# Interface Mutations in an Antibody Fv Designed Against an ESAT-6-like Protein

The target was an ESAT-6-like protein from Actinomycetes: MAGMIGLDVEQVNALGDKLNHGAQEIKELVQKLNAALNGVQWKGTDGDKFRDEWHHQHVTQLNKVADALQHAGQTAKKNAQNQQQTSSAL

The starting Fv, numbered sequentially along each chain, was: VH: QVQLVQSGAEVKKPGASVKVSCKASGYTLTSNSLNWVRQAPGQGLEWMGWINPSNGNTDYAQKVQGRVTMTADTSTSTAYMDLRSLRSDDTAVYYCARTRYYSGSLVYDVWGQGTTVTVSS VL: DIVMTQTPLSLSVTPGQPASISCKSSQSVIDILGITLLYWYLQKPGQPPQLLIYEVSNRFSGVPDRFSGSGSGTDFTLKISRVEAEDVGIYYCMQDRNLPVTFGQGTKVEIK

The two are predicted to dock like this:
């Protein structure tokens, strides 16, 4: 039964857009937190350690999450496009 | 002045282990992450992994995952890279390098002098 | 992994003449903060690497102004406006956007 083909394509494409949007929201959040960190006068070893951990560990992991969401969004949109082409070809 | 001083050259047989030390001076070891980078003879630079000396967190390159352990001893201001199950293609100069937050990004601002490890039958 | 490709791999330069080294990344090296994590290192004969350029175009402390970096997207260039004898060595581009950190193959610069 392929009765949902047109609806499935639209829903999958919308999911792709939401995943891409989620990736962008993460980027904006991390940029806000980084700006807050940069605005703090935090001298000495503890400040150096915090900035190192922020950039090496937390920003790196958030990069991975944003990349994964963006990739998933692009995959969903590609799948929707392929399904639409198949349906149009009949 | 900030320095990283590494242990001396090592000659090993295949299947053995090597532990290279990297002693920090002129700064607090726990303030910065430390990277290990190697260079096979006539070859380019290969990143092996890094350690956060303050909490012991590490991340290793997949090529050496399972054979490498990076540690830090804050009481002696010394980091270590232990590479096990040595193979001939582990022959290289091994460098430690400090990461420093500098003007908005992380840079490798100080490097050790290098430790030559030769793996031969 | 992000593959960093340098050209040329070897460069022979008359003293006082310019040199130019290309580095191409297999994908974007812009992080979540919008920073382009592209670096240049020089390894002089018998020495460990030393940082020259961070974030594409910024000279590290003590680096002479004859060194300049540029680029955008995935294409980056290091230029030496007038090569001096002390500039001999192997130049590496590096990305720190994704783990593993990866280097280009290196460009050996010699005086002819």
């Amino acid at each position: 039964m392929a009765g949902m083909i047109g609806l499935d394509v639209e829903q999958v494409n919308a999911l792709g857009d939401k995943l891409n949007h989620g990736a962008q929201e993460i980027k904006e959040l991390v940029q806000k937190l980084n700006a807050a960190l940069n605005g703090v006068q935090w001298k000495g070893t503890d400040g150096d350690k915090f900035r190192d951990e922020w950039h090496h560990q937390h920003v790196t992991q958030l990069n991975k999450v944003a990349d994964a969401l963006q990739h998933a969004g692009q995959t969903a949109k590609k799948n929707a496009q392929n399904q639409q082409q198949t349906s149009s070809a009949l | 002045q900030v320095q990283l001083v590494q242990s001396g050259a090592e000659v090993k047989k295949p299947g053995a282990s090597v532990k290279v030390s990297c002693k920090a001076s002129g700064y607090t070891l726990t303030s910065n992450s430390l990277n290990w980078v190697r260079q096979a003879p006539g070859q380019g630079l290969e990143w092996m992994g890094w350690i956060n000396p303050s909490n012991g967190n590490t991340d290793y390159a997949q090529k050496v995952q399972g054979r490498v352990t990076m540690t830090a001893d804050t009481s002696t201001s010394t980091a270590y890279m232990d590479l096990r199950s040595l193979r001939s293609d582990d022959t290289a100069v091994y460098y430690c390098a400090r990461t420093r937050y500098y003007s908005g990004s992380l840079v490798y601002d100080v490097w050790g002098q290098g430790t030559t490890v030769t793996v031969s039958s | 992994d992000i593959v960093m490709t340098q050209t040329p791999l070897s460069l022979s330069v008359t003293p006082g003449q310019p040199a130019s080294i290309s580095c191409k990344s297999s994908q974007s090296v812009i992080d979540i903060l919008g920073i382009t994590l592209l670096y240049w290192y020089l390894q002089k004969p018998g020495q460990p690497p030393q940082l020259l350029i961070y974030e594409v175009s910024n000279r590290f402390s003590g680096v002479p102004d004859r060194f300049s970096g540029s680029g955008s997207g995935t294409d980056f260039t290091l230029k030496i406006s007038r090569v001096e004898a002390e500039d001999v060595g192997i130049y590496y581009c590096m990305q720190d956007r994704n783990l593993p950190v990866t280097f280009g193959q290196g460009t050996k610069v010699e005086i002819k």

All structures and outcomes were computational predictions, and none was tested experimentally.

## The heavy-chain loops and the light-chain charges

The first mutant combined heavy-chain S31D and L106D with light-chain R97K. Heavy-chain Ser31 had grazed target Thr45, Asp48, Lys49 and Asp52, and Leu106 had rested on target His55 and His56. Light-chain Arg97 had met target Asn63 and formed a salt bridge with Asp67. The target was predicted to be engaged less well than by the starting design. No reliable binding mode emerged, perhaps because the new carboxylates faced an already acidic surface.

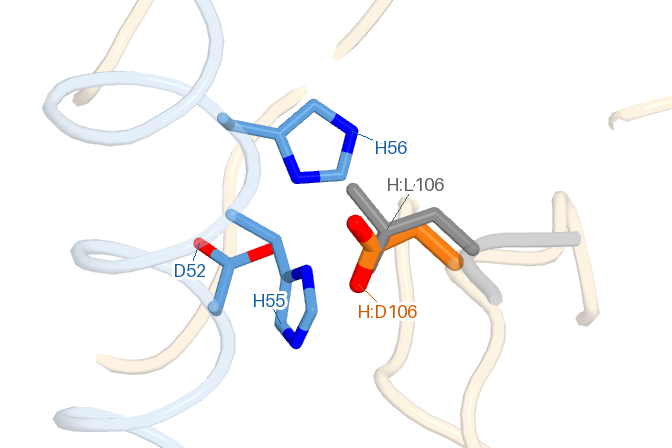
Heavy-chain L106D beside target Asp52, His55 and His56, with the old side chain gray, the new one orange and target residues blue. The close-ups each come from a single predicted structure, whose polar contacts are dashed; a bond that most other predictions lack is treated as absent in the text.

Heavy-chain N57V was next paired with light-chain G34D. The asparagine had hydrogen-bonded to target Gln57, while the glycine had only brushed target Gln31. The pair was predicted to favor complex formation and gave the best design so far. The valine lay against target Gln57, and the aspartate formed a salt bridge with target Lys27 and a hydrogen bond to Gln31. These added polar bonds plausibly helped, although neither mutation was tested alone.

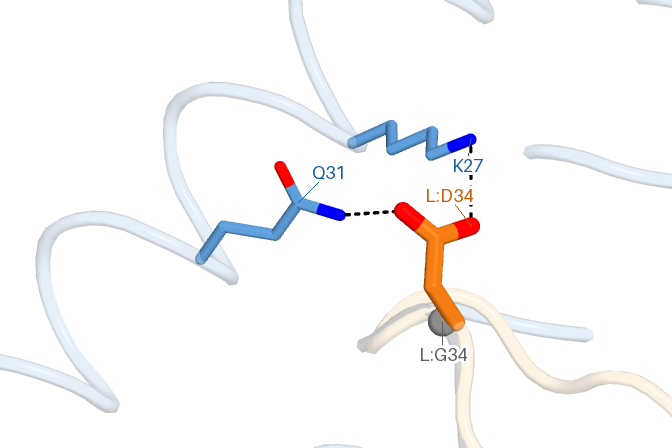
Light-chain G34D with target Lys27 and Gln31.

Heavy-chain V57Y and T99R replaced residues resting on target Gln57 and His56, respectively, while light-chain L99Y replaced one without a persistent contact. Predicted affinity came out far behind that of the best design so far. The complex could not be modelled confidently; a long, charged arginine may have been hard to accommodate beside target His56.

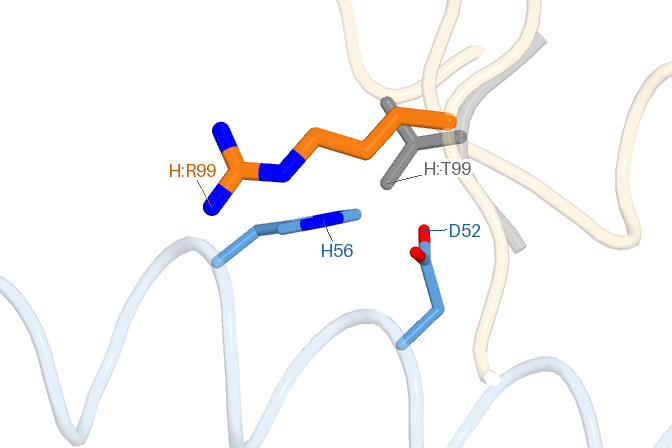
Heavy-chain T99R with target Asp52 and His56.

## CDR-L1 and CDR-H2 against the target helices

Another mutant combined light-chain L33V with the reversions heavy-chain V57N and light-chain D34G. The leucine had contacted target Val30, Gln31, Asn34 and Val59, the valine target Gln57, and the aspartate target Lys27 and Gln31. In the prediction this looked like a step backward. Heavy-chain Asn57 regained its hydrogen bond, but the salt bridge to target Lys27 disappeared and the shorter light-chain Val33 no longer reached target Val59. Those losses probably outweighed the gains elsewhere.

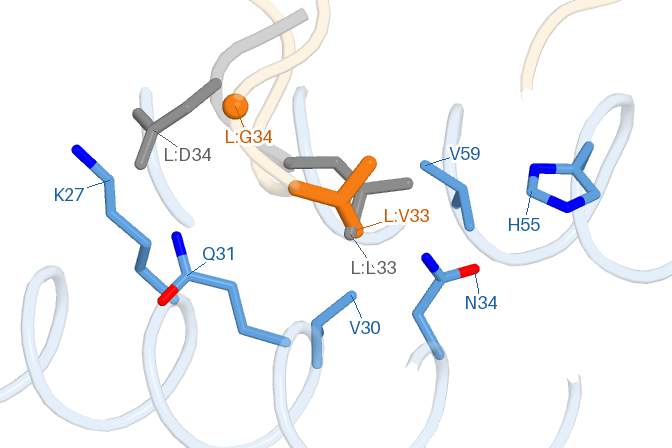
Light-chain L33V and D34G with target Lys27, Val30, Gln31, Asn34 and Val59.

Heavy-chain W50H was tried with light-chain D34N and L99D. The tryptophan had covered target His56 and Gln57, the aspartate had bonded to target Lys27 and Gln31, and the leucine had lacked a stable partner. This mutant was expected to bind less strongly than the best design so far. Light-chain Asp99 gained a salt bridge to target Lys64, but heavy-chain His50 and light-chain Asn34 kept only marginal contacts. The new ion pair apparently could not offset a smaller ring and a lost charge.

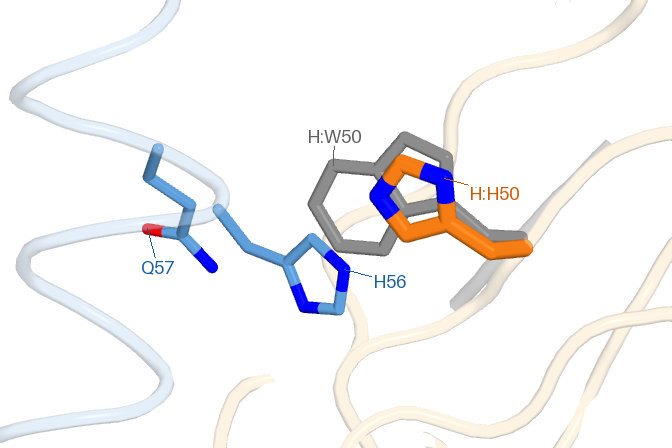
Heavy-chain W50H with target His56 and Gln57.

Heavy-chain V57H and L106Q, at positions facing target Gln57, His55 and His56, accompanied light-chain I32W. The isoleucine had nestled among target Ile26, Lys27, Val30, Leu62 and Asn63, with backbone hydrogen bonds to Gln31 and Asn63. Computed target engagement was greatly reduced relative to the best design so far. No dependable structure resulted. An indole may have been too large for this site between helices, and glutamine may have weakened the packing on the target histidines.

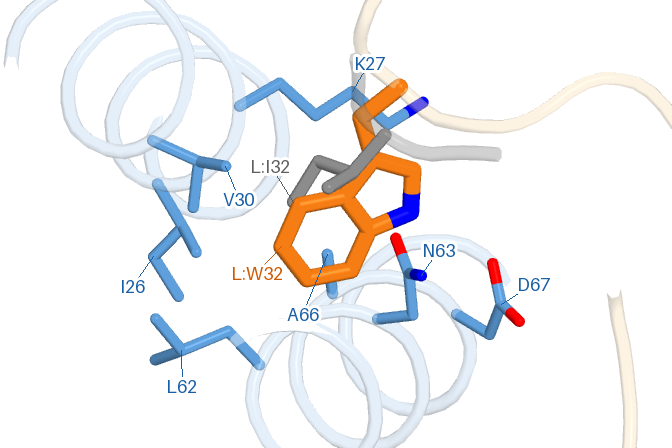
Light-chain I32W with target Ile26, Lys27, Val30, Leu62 and Asn63.

Light-chain I32Y changed the same site, together with light-chain R97Y and heavy-chain N55K. The arginine had paired with target Asp67, and the asparagine had skimmed target Glu53 and Gln57. The target was predicted to be engaged far worse than by the best design so far. Placement of the Fv was uncertain, but crowding between the helices and removal of the salt bridge were both plausible causes.

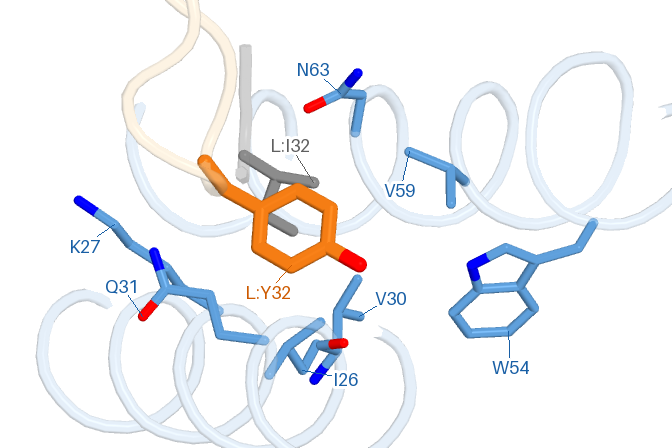
Light-chain I32Y, superimposed on the earlier design's pose, with target Ile26, Lys27, Val30, Gln31, Trp54, Val59 and Asn63.

## The heavy-chain contacts from target Thr45 to Gln57

Heavy-chain S31A and N32H were introduced with light-chain L99E. The serine had lain loosely near target Thr45, Asp48, Lys49 and Asp52, the asparagine near target Asp52, and the leucine had made no lasting contact. The mutations were predicted to favor complex formation and were all carried forward. The alanine settled against target Thr45, the histidine approached target Asp48 and Asp52, and the glutamate just reached target Lys64. Heavy-chain Ser33 gained a hydrogen bond to target His56, while light-chain Ile32 lost touch with target Leu62. Several small gains may have added up.

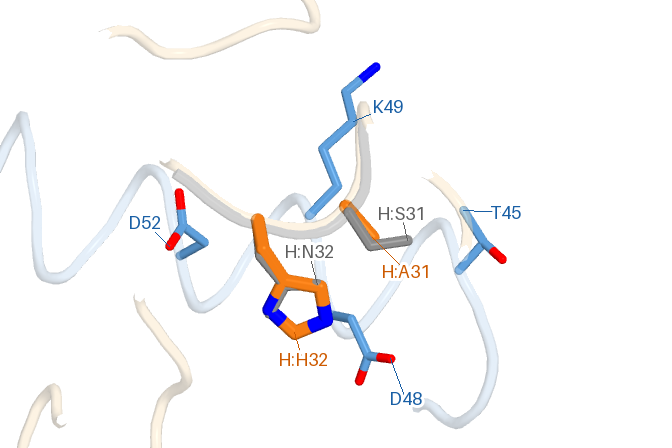
Heavy-chain S31A and N32H with target Thr45, Asp48, Lys49 and Asp52.

The next mutant carried heavy-chain S54N, T99S and L106I. The serine had touched target Lys49 and hydrogen-bonded to Glu53, the threonine had met target His56, and the leucine target His55 and His56. Predicted affinity came out about even, and the best design so far was retained. These conservative replacements preserved their contacts. Heavy-chain Ser99 gained a hydrogen bond to target His56 as heavy-chain Ser33 lost one, suggesting an exchange with little net effect.

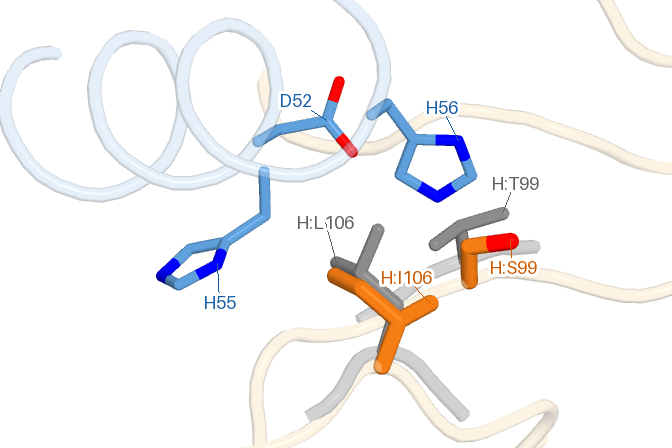
Heavy-chain L106I and T99S with target Asp52, His55 and His56.

Heavy-chain V57G and D59E were combined with light-chain R97S. The valine had leaned on target Gln57, while the aspartate and arginine had formed salt bridges with target Lys64 and Asp67, respectively. As modelled, the mutant looked like a setback. The glutamate kept its bridge, but the glycine scarcely reached target Gln57 and the serine offered only a backbone hydrogen bond to target Asn63. Reduced packing and the missing bridge to target Asp67 were the likely costs.

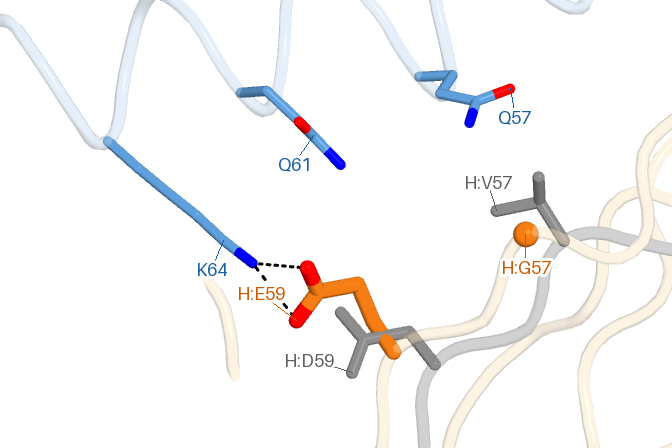
Heavy-chain D59E and V57G with target Gln57, Gln61 and Lys64.

## CDR-H1, CDR-H2 and the light-chain loops

Heavy-chain A31H came with light-chain D31Y and R97H. The alanine had sat against target Thr45, the aspartate had grazed target Asn63, and the arginine had paired with target Asp67. The combination was predicted to strongly disfavor complex formation. No contacts could be assigned reliably, although added bulk at two small residues and the loss of a positive charge could each have contributed.

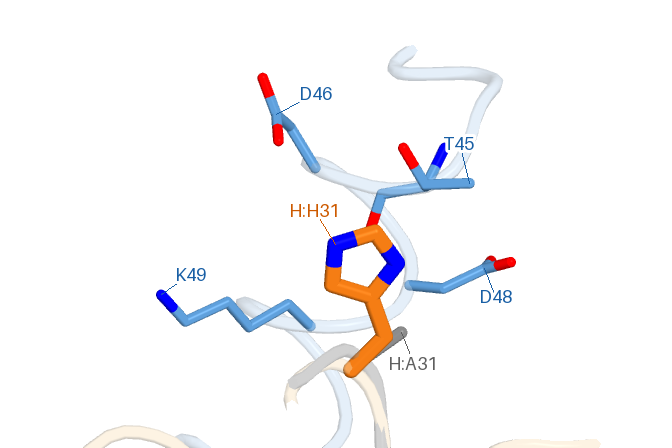
Heavy-chain A31H with target Thr45, Asp46, Asp48 and Lys49.

Heavy-chain N52H and S54E were then joined by light-chain L33H. The asparagine had hydrogen-bonded to target Glu53 and Gln57, the serine had contacted target Lys49 and Glu53, and the leucine had covered target Val30, Gln31, Asn34 and Val59. Computed affinity fell far behind that of the best design so far, with no trustworthy binding mode. The glutamate may have repelled target Glu53, and a polar histidine may have suited the target valines poorly.

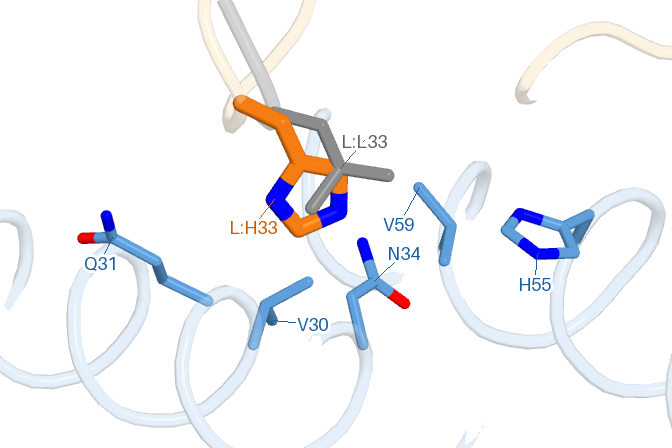
Light-chain L33H with target Val30, Gln31, Asn34, His55 and Val59.

Heavy-chain S54Y with light-chain I32F and R97Y placed aromatic rings at positions that had contacted target Lys49 and Glu53, the site around target Val30, and target Asp67, respectively. In the prediction this looked like a large step backward, and the complex was poorly defined. Every aromatic replacement of light-chain Ile32 had fared similarly, which suggested a size limit, although each had come with other mutations.

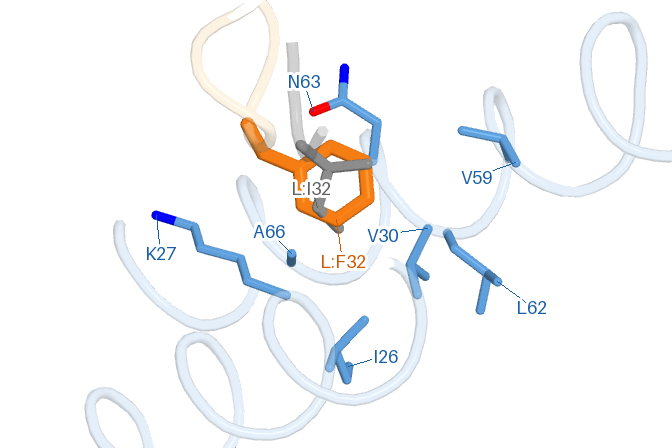
Light-chain I32F with target Ile26, Lys27, Val30, Val59, Leu62 and Asn63.

## CDR-H3 and the target histidines

Heavy-chain T99S and L106I returned, now with light-chain D31N. The threonine had rested on target His56, the leucine on target His55 and His56, and the aspartate had brushed target Asn63. The mutant was expected to bind more strongly and became the best design so far. The isoleucine retained both histidine contacts, whereas the serine and asparagine touched the target only lightly. Hydrogen bonding to target Asp52 shifted from heavy-chain Ser33 to heavy-chain His32 and Tyr101. The earlier, neutral combination had carried heavy-chain S54N instead of light-chain D31N, but the contacts did not clearly explain the difference.

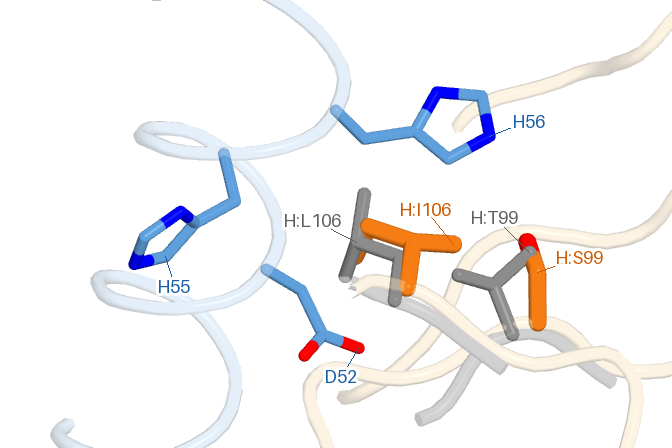
Heavy-chain L106I and T99S beside target Asp52, His55 and His56.

Heavy-chain S54N, G104K and Y108R followed. The serine had contacted target Lys49 and Glu53, while the glycine and tyrosine had lacked steady partners. Predicted target engagement improved over the best design so far, and the mutations were kept. The asparagine stayed against target Lys49 without bonding to Glu53, and the lysine and arginine only grazed target His55 and His56, respectively. Heavy-chain Ser33 took back the bonding to target Asp52 from heavy-chain His32, and heavy-chain Asn55 bonded to target Gln57. The added positive charge may have complemented nearby target carboxylates, although neither new basic residue formed a salt bridge.

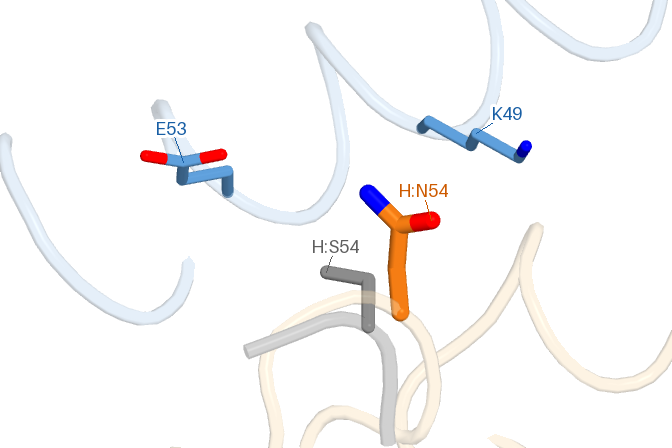
Heavy-chain S54N with target Lys49 and Glu53.

## The interface as a whole

That mutant was the best overall, with a confidently modelled interface and predicted binding far better than at the start: VH: QVQLVQSGAEVKKPGASVKVSCKASGYTLTAHSLNWVRQAPGQGLEWMGWINPNNGVTDYAQKVQGRVTMTADTSTSTAYMDLRSLRSDDTAVYYCARSRYYSKSIVRDVWGQGTTVTVSS VL: DIVMTQTPLSLSVTPGQPASISCKSSQSVINILDITLLYWYLQKPGQPPQLLIYEVSNRFSGVPDRFSGSGSGTDFTLKISRVEAEDVGIYYCMQDRNEPVTFGQGTKVEIK

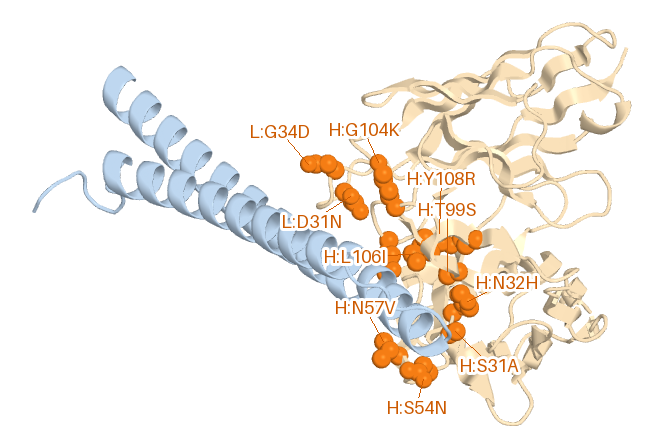
The final complex, with the target pale blue, the binder pale orange and side chains that differ from the start as orange spheres.

On the light chain, the predictions favored aliphatic Ile32 and Leu33 against the target helices around Val30 and Val59. They also favored complementary charges around this patch, with light-chain Asp34, Arg97 and Glu99 facing target Lys27, Asp67 and Lys64, respectively.

On the heavy chain, they favored aromatic Trp50 and Tyr101, an aliphatic residue at 106 and a small hydroxyl-bearing one at 99, all gathered around target His55 and His56. Compact polar residues at heavy-chain 33, 52 and 55 supplied hydrogen bonds to target Asp52 and Gln57, and heavy-chain Val57 added packing on the latter.

The predictions disfavored mutants with aromatic rings at light-chain 32, a shorter or polar residue at light-chain 33, a polar one at heavy-chain 106, or reduced packing at heavy-chain 50 or 57. The same held for new acidic residues near target Asp48, Asp52 and Glu53, and for loss of the salt bridges to target Lys27 or Asp67. Because the mutations always came in groups, these preferences remained inferences from their combinations.